A tryptophan in a loop between helices is the most distinctive residue of this site on a DUF4254 domain-containing protein from Nocardia. The binder was an antibody Fv, numbered here sequentially along each chain rather than by an antibody scheme. All structures and binding effects described below were computed, not measured.

Target: MESLPPKHLLLEACRGLAIDGHLVLKCACRLSELHELRLNAAPGSTLDIDRDRAQLVSDIDRWVADELPRAHGSARMHTETVGTVIDRLAQFSALAYLTLTWEPEWVVRDAWRRLSDLAVAYDDLAGEVTAGLCRLPDLSGHHEYE

Starting design: VH: QVQLLESGAELARPGASVKLSCKASGYTSTFFNLQWVRQRPGQGLEWIGAILAQYDATRYSQKFKGKATLTADTSSSTASMQLSSLASEDSAVYYCARISESRDYWGQGTSVTVSS VL: DIQMTQSPSSLSASLGGKVTITCKANQDVKNKLAWYQHKPGKGPRLLIYYASKLQSGISSRFSGSGSGRDYSFSISNLEPEDAATYYCLQWPGTTFTFGGGTKLEIK

Co-folded model of the target and the binder:
Amino acid sequence: MESLPPKHLLLEACRGLAIDGHLVLKCACRLSELHELRLNAAPGSTLDIDRDRAQLVSDIDRWVADELPRAHGSARMHTETVGTVIDRLAQFSALAYLTLTWEPEWVVRDAWRRLSDLAVAYDDLAGEVTAGLCRLPDLSGHHEYE
Amino acid sequence: QVQLLESGAELARPGASVKLSCKASGYTSTFFNLQWVRQRPGQGLEWIGAILAQYDATRYSQKFKGKATLTADTSSSTASMQLSSLASEDSAVYYCARISESRDYWGQGTSVTVSS
Amino acid sequence: DIQMTQSPSSLSASLGGKVTITCKANQDVKNKLAWYQHKPGKGPRLLIYYASKLQSGISSRFSGSGSGRDYSFSISNLEPEDAATYYCLQWPGTTFTFGGGTKLEIK
């Protein structure tokens, strides 16, 4: 498969649905599970979770580098990697599902709006990257700051 | 005032499916975050799951994954729950609810009886 | 899902008295816990939310306290209308979990 998955498949993967062998979907599913674990983790006990997330981000970015066409030399540089964007999408998914429990309506609406907006932005980025219209920054060692 | 009106009592045989509905009225928002809870005879309350209709987002208690399927239609202000593969332990009163910090609305309950 | 132990499962008390009901979770629920009253033939009624906050329109005879894994609910100056089953409800993650319930009889 030589394209990034569309947003609806990523969102399903974040729910544990329809993850058929595509590496990016498998990574998104696992990232979502890690973000749910992180929501419940005791303070100071997230190091293993964050290490596993960093590895999954790296795996996505390696797949993008290996499987998608190179960007045109004149393409503009995007500020983040695809793996980082998908990690944030998985985070927003976990947070949005948290709001289905005990939250005021405006909190629920805001969380789901932010997820929806990021998913749309991902689709736009995925289209540009797949078409070689967008260069991505080098990721080595970038996972350690918050 | 906000009201949640549930569908009528259901009688079913083991192995069958039923679909319960919950219609909201008096709601000033198109935003539907509804939840389902059951109570078996002589037992406590059990949370089943929740749905946010605008985004077709569902969340289930582990016990009810595969048993319950939640759907909603914002145009008719109606949420539905389908219960599949019914067994005698699924005989209960089923409530729809809007459970939140500042607002708490409950339907009247729908009795489901599964008998051979 | 979270495991809850609600105690006692039933109790009987006199008018004007006071009762206390407890819920213990198997992990820190960070005060994401509510107390409900449930009478036969009616939907449940929220009394206390976020462990200790009294819901609008609910008598101050009802109170809640606790933190971490251990939470308590009390009713003072018991009235006949207080006969009901009481539940704790928690949601520290993405799902709700009810306690087993406490049936209160007034005698």

That tryptophan, the target's Trp102, lay between the antibody's two chains, surrounded mostly by light-chain side chains. The heavy chain also reached the neighboring helices, including the target's Tyr97 and Trp112. Each round altered the best design so far, called the template.

Round one paired heavy-chain Leu52Ile and Tyr55Val in CDR-H2. The leucine had rested against the target's Leu100 and Trp112, and the tyrosine against Trp112. Predicted binding was weaker, and the complex could not be modelled with confidence. Both replacements branch close to the backbone, which may suit the broad tryptophan ring poorly.

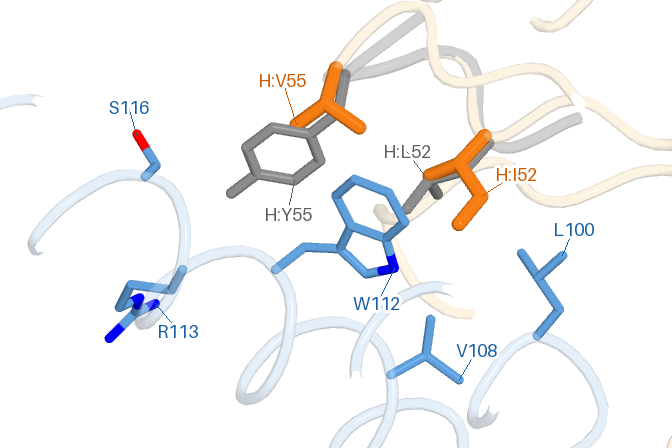
Heavy-chain Leu52Ile and Tyr55Val near the target's Leu100, Val108 and Trp112, with old side chains in gray, new ones in orange and target residues in blue. Dashes in these pictures mark polar contacts in a single prediction; the description keeps to bonds found in a majority of the models.

Round two tried heavy-chain Thr58Phe with light-chain Trp91Asn. The threonine had only grazed the target's Tyr97 and Leu100, while the tryptophan, in CDR-L3, lay against its Thr101 and Trp102. Predicted affinity decreased, with no reliable placement of the antibody. Losing a large aromatic surface beside the target's loop was a plausible cause, though the swaps were not tested separately.

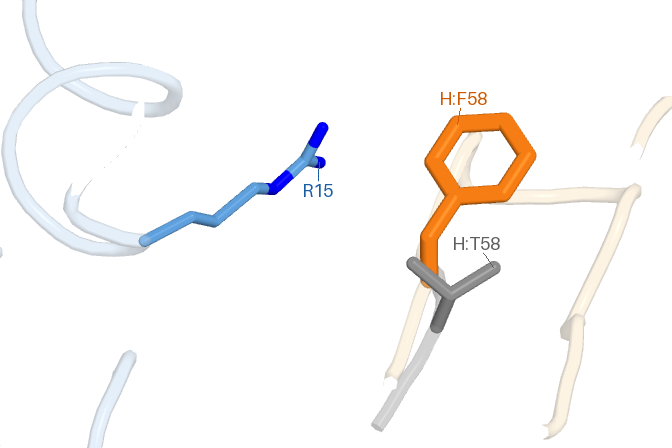
Heavy-chain Thr58Phe, shown with the target's Arg15.

Light-chain Thr95Ala came alone in round three, at a CDR-L3 position with no consistent target contact. The variant was predicted to bind worse, and its position on the target was uncertain. The contacts did not explain this; the threonine may have helped shape its own loop.

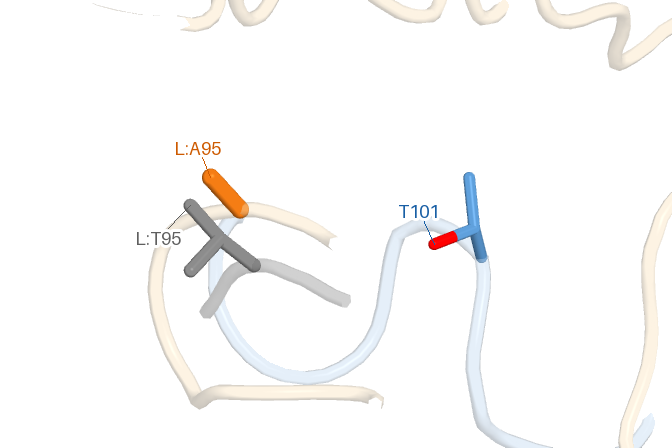
Light-chain Thr95Ala beside the target's Thr101.

Round four combined heavy-chain Tyr55Phe, whose tyrosine touched the target's Trp112, with light-chain Thr94Leu, whose threonine touched the target's Tyr97 and Leu98. Predicted binding weakened, and no trustworthy arrangement emerged. Either the missing tyrosine hydroxyl or the leucine's shape could have been responsible.

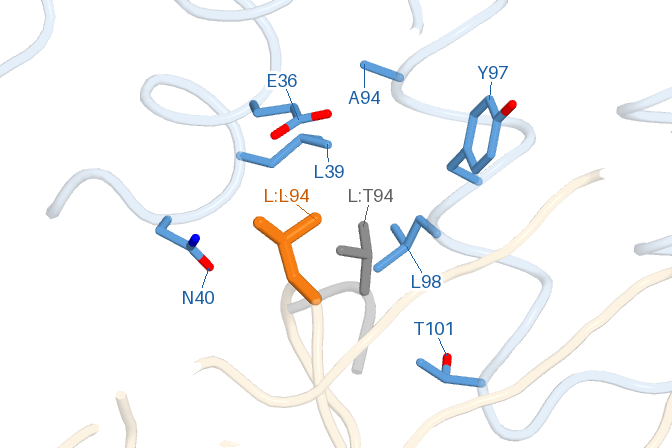
Light-chain Thr94Leu among the target's Glu36, Leu39, Tyr97 and Leu98.

In round five, heavy-chain Tyr55Leu and Thr58Ser replaced the ring against the target's Trp112 and the threonine that brushed its Tyr97 and Leu100. The pair was predicted to bind worse and had no dependable binding geometry. Leucine lacks tyrosine's flat ring and hydroxyl, but the serine could also have mattered.

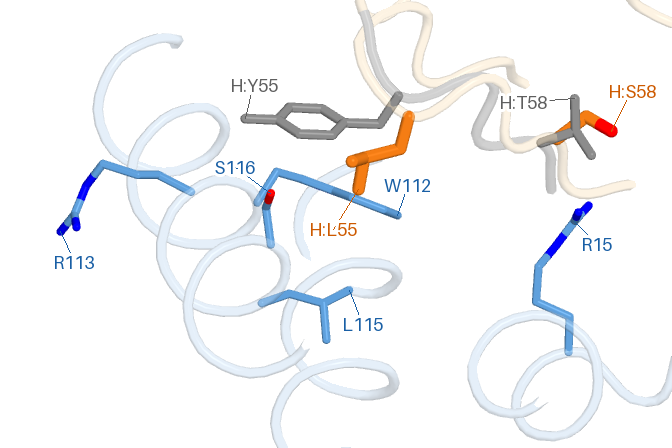
Heavy-chain Tyr55Leu and Thr58Ser laid onto the template's pose, with the target's Arg15, Trp112 and Arg113.

Round six brought heavy-chain Ser29Tyr and Glu101Val. The serine, in CDR-H1, had hydrogen-bonded to the target's Glu105 and Arg109, and the glutamate, in CDR-H3, had leaned on its Trp102. Predicted affinity fell, and the modelled complex was unreliable. A bulky tyrosine could hardly have kept the serine's short-range bonds, while valine removed a charge beside the target's loop.

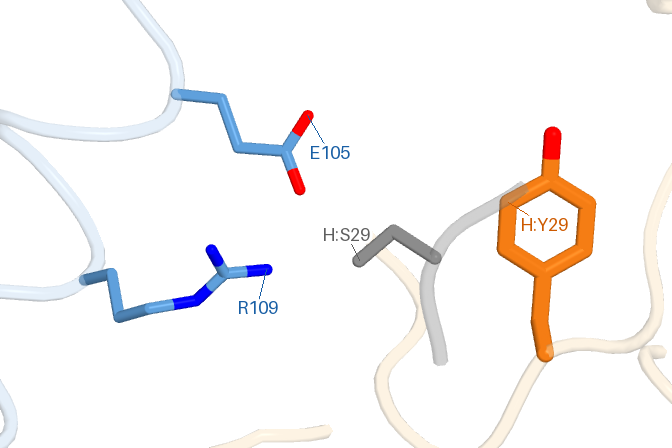
Heavy-chain Ser29Tyr laid onto the template's pose, near the target's Glu105 and Arg109.

Heavy-chain Asn33Tyr and Ala57Phe followed in round seven. The asparagine had lightly touched the target's Leu100 and Val108, and the alanine sat against its Tyr97 and Trp112. Predicted binding was weaker, without a convincing fit to inspect. Two added rings may have crowded places that suited smaller residues.

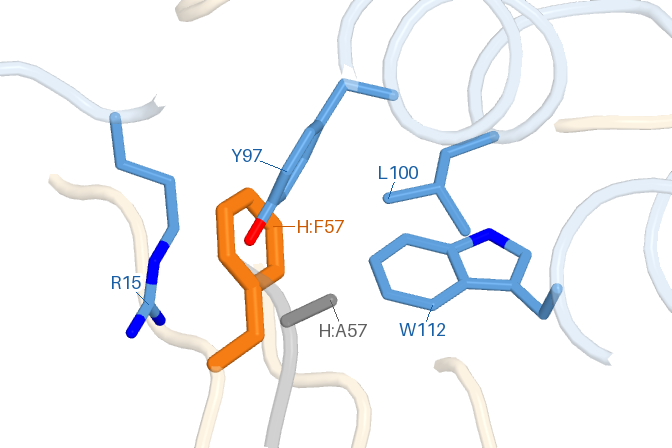
Heavy-chain Ala57Phe with the target's Tyr97, Leu100 and Trp112.

Round eight tested heavy-chain Phe31Asn, at a CDR-H1 ring that lay across the target's Glu105, Val108 and Arg109. Predicted affinity was essentially unchanged, and the template stayed as it was. The asparagine kept only the contact with Val108, which heavy-chain Leu52 now reached too. The ring was apparently dispensable at this largely charged patch.

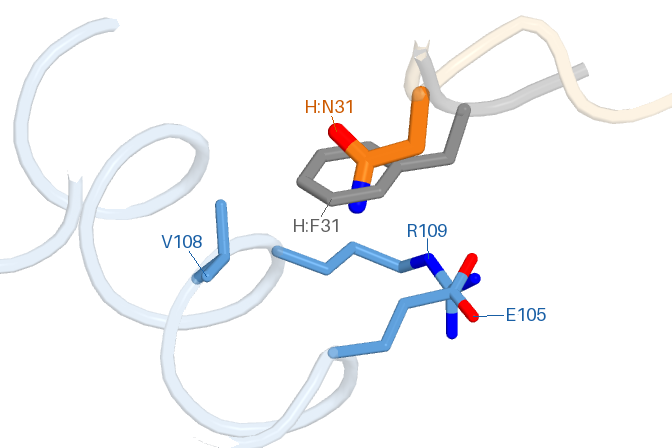
Heavy-chain Phe31Asn facing the target's Glu105, Val108 and Arg109.

Round nine made heavy-chain Arg98Asn and Arg103Lys in CDR-H3. The first arginine had skimmed the target's Glu105, and the second had no lasting contact. This design was predicted to bind worse, and its docking was in doubt. Such sparse contacts explained little, though the arginines may have supported their loop or complemented the target's nearby acids.

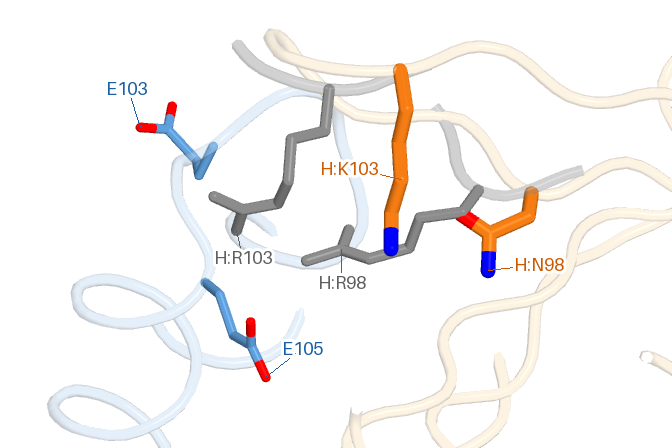
Heavy-chain Arg98Asn and Arg103Lys with the target's Glu103 and Glu105.

Round ten joined heavy-chain Thr58Ile, at the fringe of the target's Tyr97 and Leu100, to light-chain Ala34Gly, whose alanine touched the target's Trp102. Predicted affinity decreased, and no clear binding mode appeared. Glycine may have left a gap beside the tryptophan or loosened the backbone, although the isoleucine could not be ruled out.

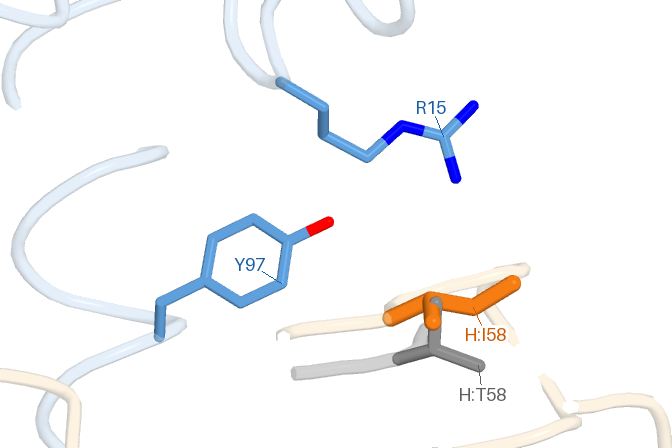
Heavy-chain Thr58Ile near the target's Arg15 and Tyr97.

Heavy-chain Glu101Asp, in round eleven, shortened the acid resting on the target's Trp102 by one carbon. Predicted binding was stronger, and this became the template. The aspartate touched both Trp102 and Pro104 of the target. Heavy-chain Arg59 gained a hydrogen bond to the target's Leu100 backbone and light-chain Tyr50 reached Trp102, while light-chain Thr94 lost touch with the target's Leu98. The shorter, less flexible acid probably let the target's loop settle more snugly.

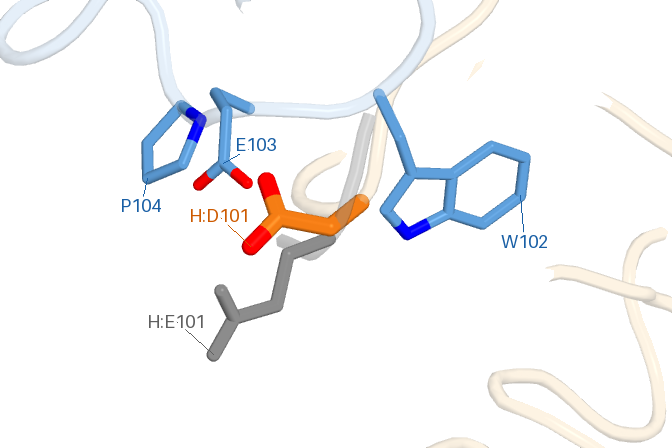
Heavy-chain Glu101Asp beside the target's Trp102, Glu103 and Pro104.

Round twelve introduced light-chain Thr94Phe and Phe96Met in CDR-L3. The threonine had been touching the target's Tyr97, and the phenylalanine its Thr101 and Trp102. Predicted affinity increased, and both swaps were carried forward. The new phenylalanine spread across the target's Glu36, Leu39, Ala94, Tyr97 and Leu98, while methionine preserved the contacts with Thr101 and Trp102.

Heavy-chain Arg59 left the target's Leu100 for a salt bridge with its Glu36. Heavy-chain Ala57 gained contact with that leucine, and heavy-chain Asn33 lost a hydrogen bond to its backbone. Filling a mostly hydrophobic patch with a ring was a likely benefit, but the credit belonged to the pair. Greasiness alone may not suffice, since leucine at light-chain position 94 had been part of an unfavorable pair in round four.

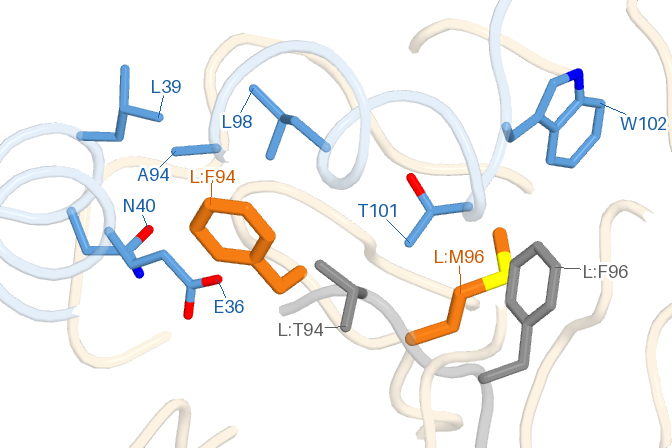
Light-chain Thr94Phe and Phe96Met with the target's Glu36, Leu39, Leu98, Thr101 and Trp102.

Round thirteen tried light-chain Trp91His and Thr95Ser. The tryptophan had pressed against the target's Thr101 and Trp102 and hydrogen-bonded to the latter's backbone, while the threonine only brushed Thr101. The variant was predicted to bind worse and was dropped. Histidine hardly reached Thr101, serine made no steady contact, and both heavy-chain Ile99 and light-chain Ala34 lost the target's Trp102. New contacts, including a salt bridge from heavy-chain Arg98 to the target's Glu103, did not compensate. As in round two, a smaller residue at light-chain position 91 probably left the target's loop less well held.

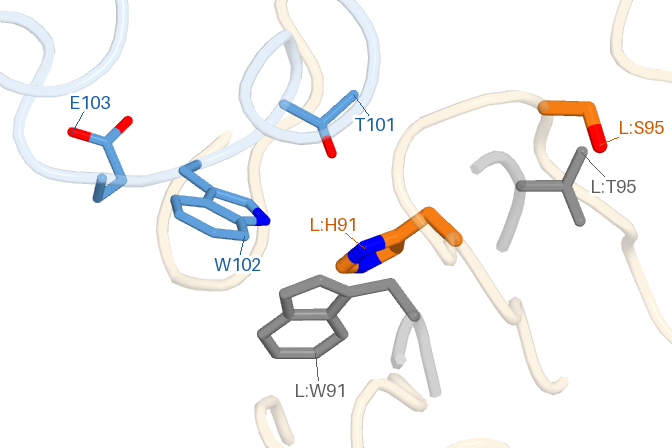
Light-chain Trp91His and Thr95Ser near the target's Thr101, Trp102 and Glu103.

Round fourteen paired heavy-chain Ile99Asn and Ser102Glu in CDR-H3. The isoleucine had lain against the target's Trp102, and the serine had no regular partner on the target. Predicted binding strengthened, making this the template. Asparagine still touched Trp102, and glutamate stayed clear of the target, so the contacts offered no explanation. A change in the antibody loop's preferred shape was one possibility.

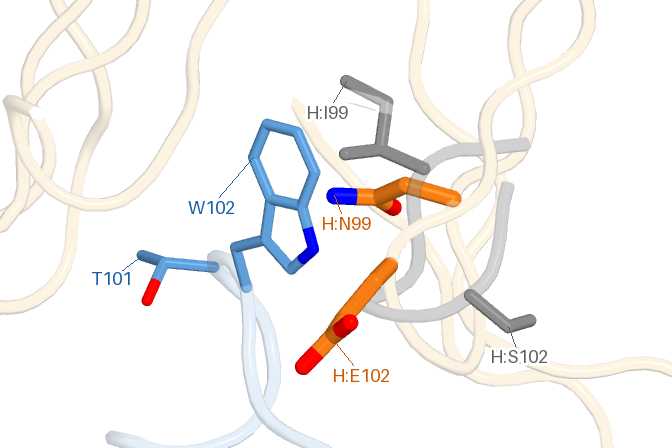
Heavy-chain Ile99Asn and Ser102Glu with the target's Thr101 and Trp102.

That design was the best overall, carrying heavy-chain Ile99Asn, Glu101Asp and Ser102Glu with light-chain Thr94Phe and Phe96Met. It was predicted to bind far better than the start, and its interface was modelled with confidence.

Final design: VH: QVQLLESGAELARPGASVKLSCKASGYTSTFFNLQWVRQRPGQGLEWIGAILAQYDATRYSQKFKGKATLTADTSSSTASMQLSSLASEDSAVYYCARNSDERDYWGQGTSVTVSS VL: DIQMTQSPSSLSASLGGKVTITCKANQDVKNKLAWYQHKPGKGPRLLIYYASKLQSGISSRFSGSGSGRDYSFSISNLEPEDAATYYCLQWPGFTMTFGGGTKLEIK

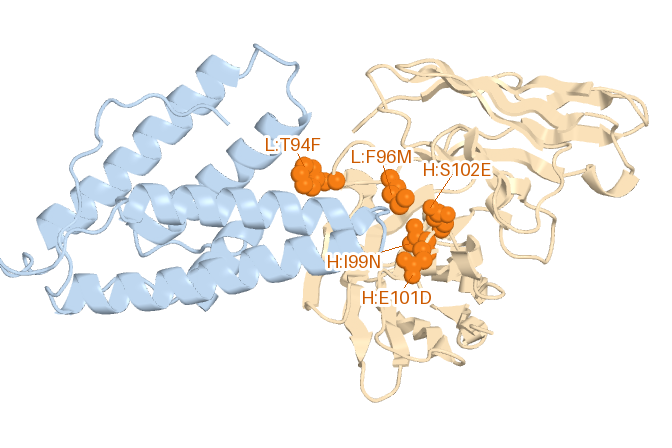
The whole final complex, with the target in pale blue, the binder in pale orange and side chains that differ from the start as orange spheres.

Above all, the predictions favored a close fit around the target's Trp102. Light-chain Trp91 supplied a large ring and a hydrogen bond to the target's backbone, supported by light-chain Leu46 and Met96 and heavy-chain Asn99. Heavy-chain position 101 did better with aspartate than glutamate; in the final model it hydrogen-bonded to the backbone of the target's Glu105, despite their like charges.

On the helices, the favored arrangement put an aromatic residue at light-chain position 94, alongside methionine at 96, to cover the patch around the target's Leu39, Tyr97 and Leu98. Heavy-chain Leu52, Tyr55 and the small Ala57 covered the target's Trp112. Polar contacts completed the interface: heavy-chain Asn33 bonded to the backbone of the target's Leu100 and Thr101, heavy-chain Arg59 paired with its Glu36, and light-chain Lys32 with its Glu103.

The predictions discouraged shrinking light-chain Trp91, replacing heavy-chain Tyr55 or Thr58, and adding rings at heavy-chain positions 29, 33 and 57, though all these warnings came from paired swaps. They also favored keeping light-chain Thr95, where a lone swap to alanine lowered predicted affinity even though the threonine had no steady hold on the target.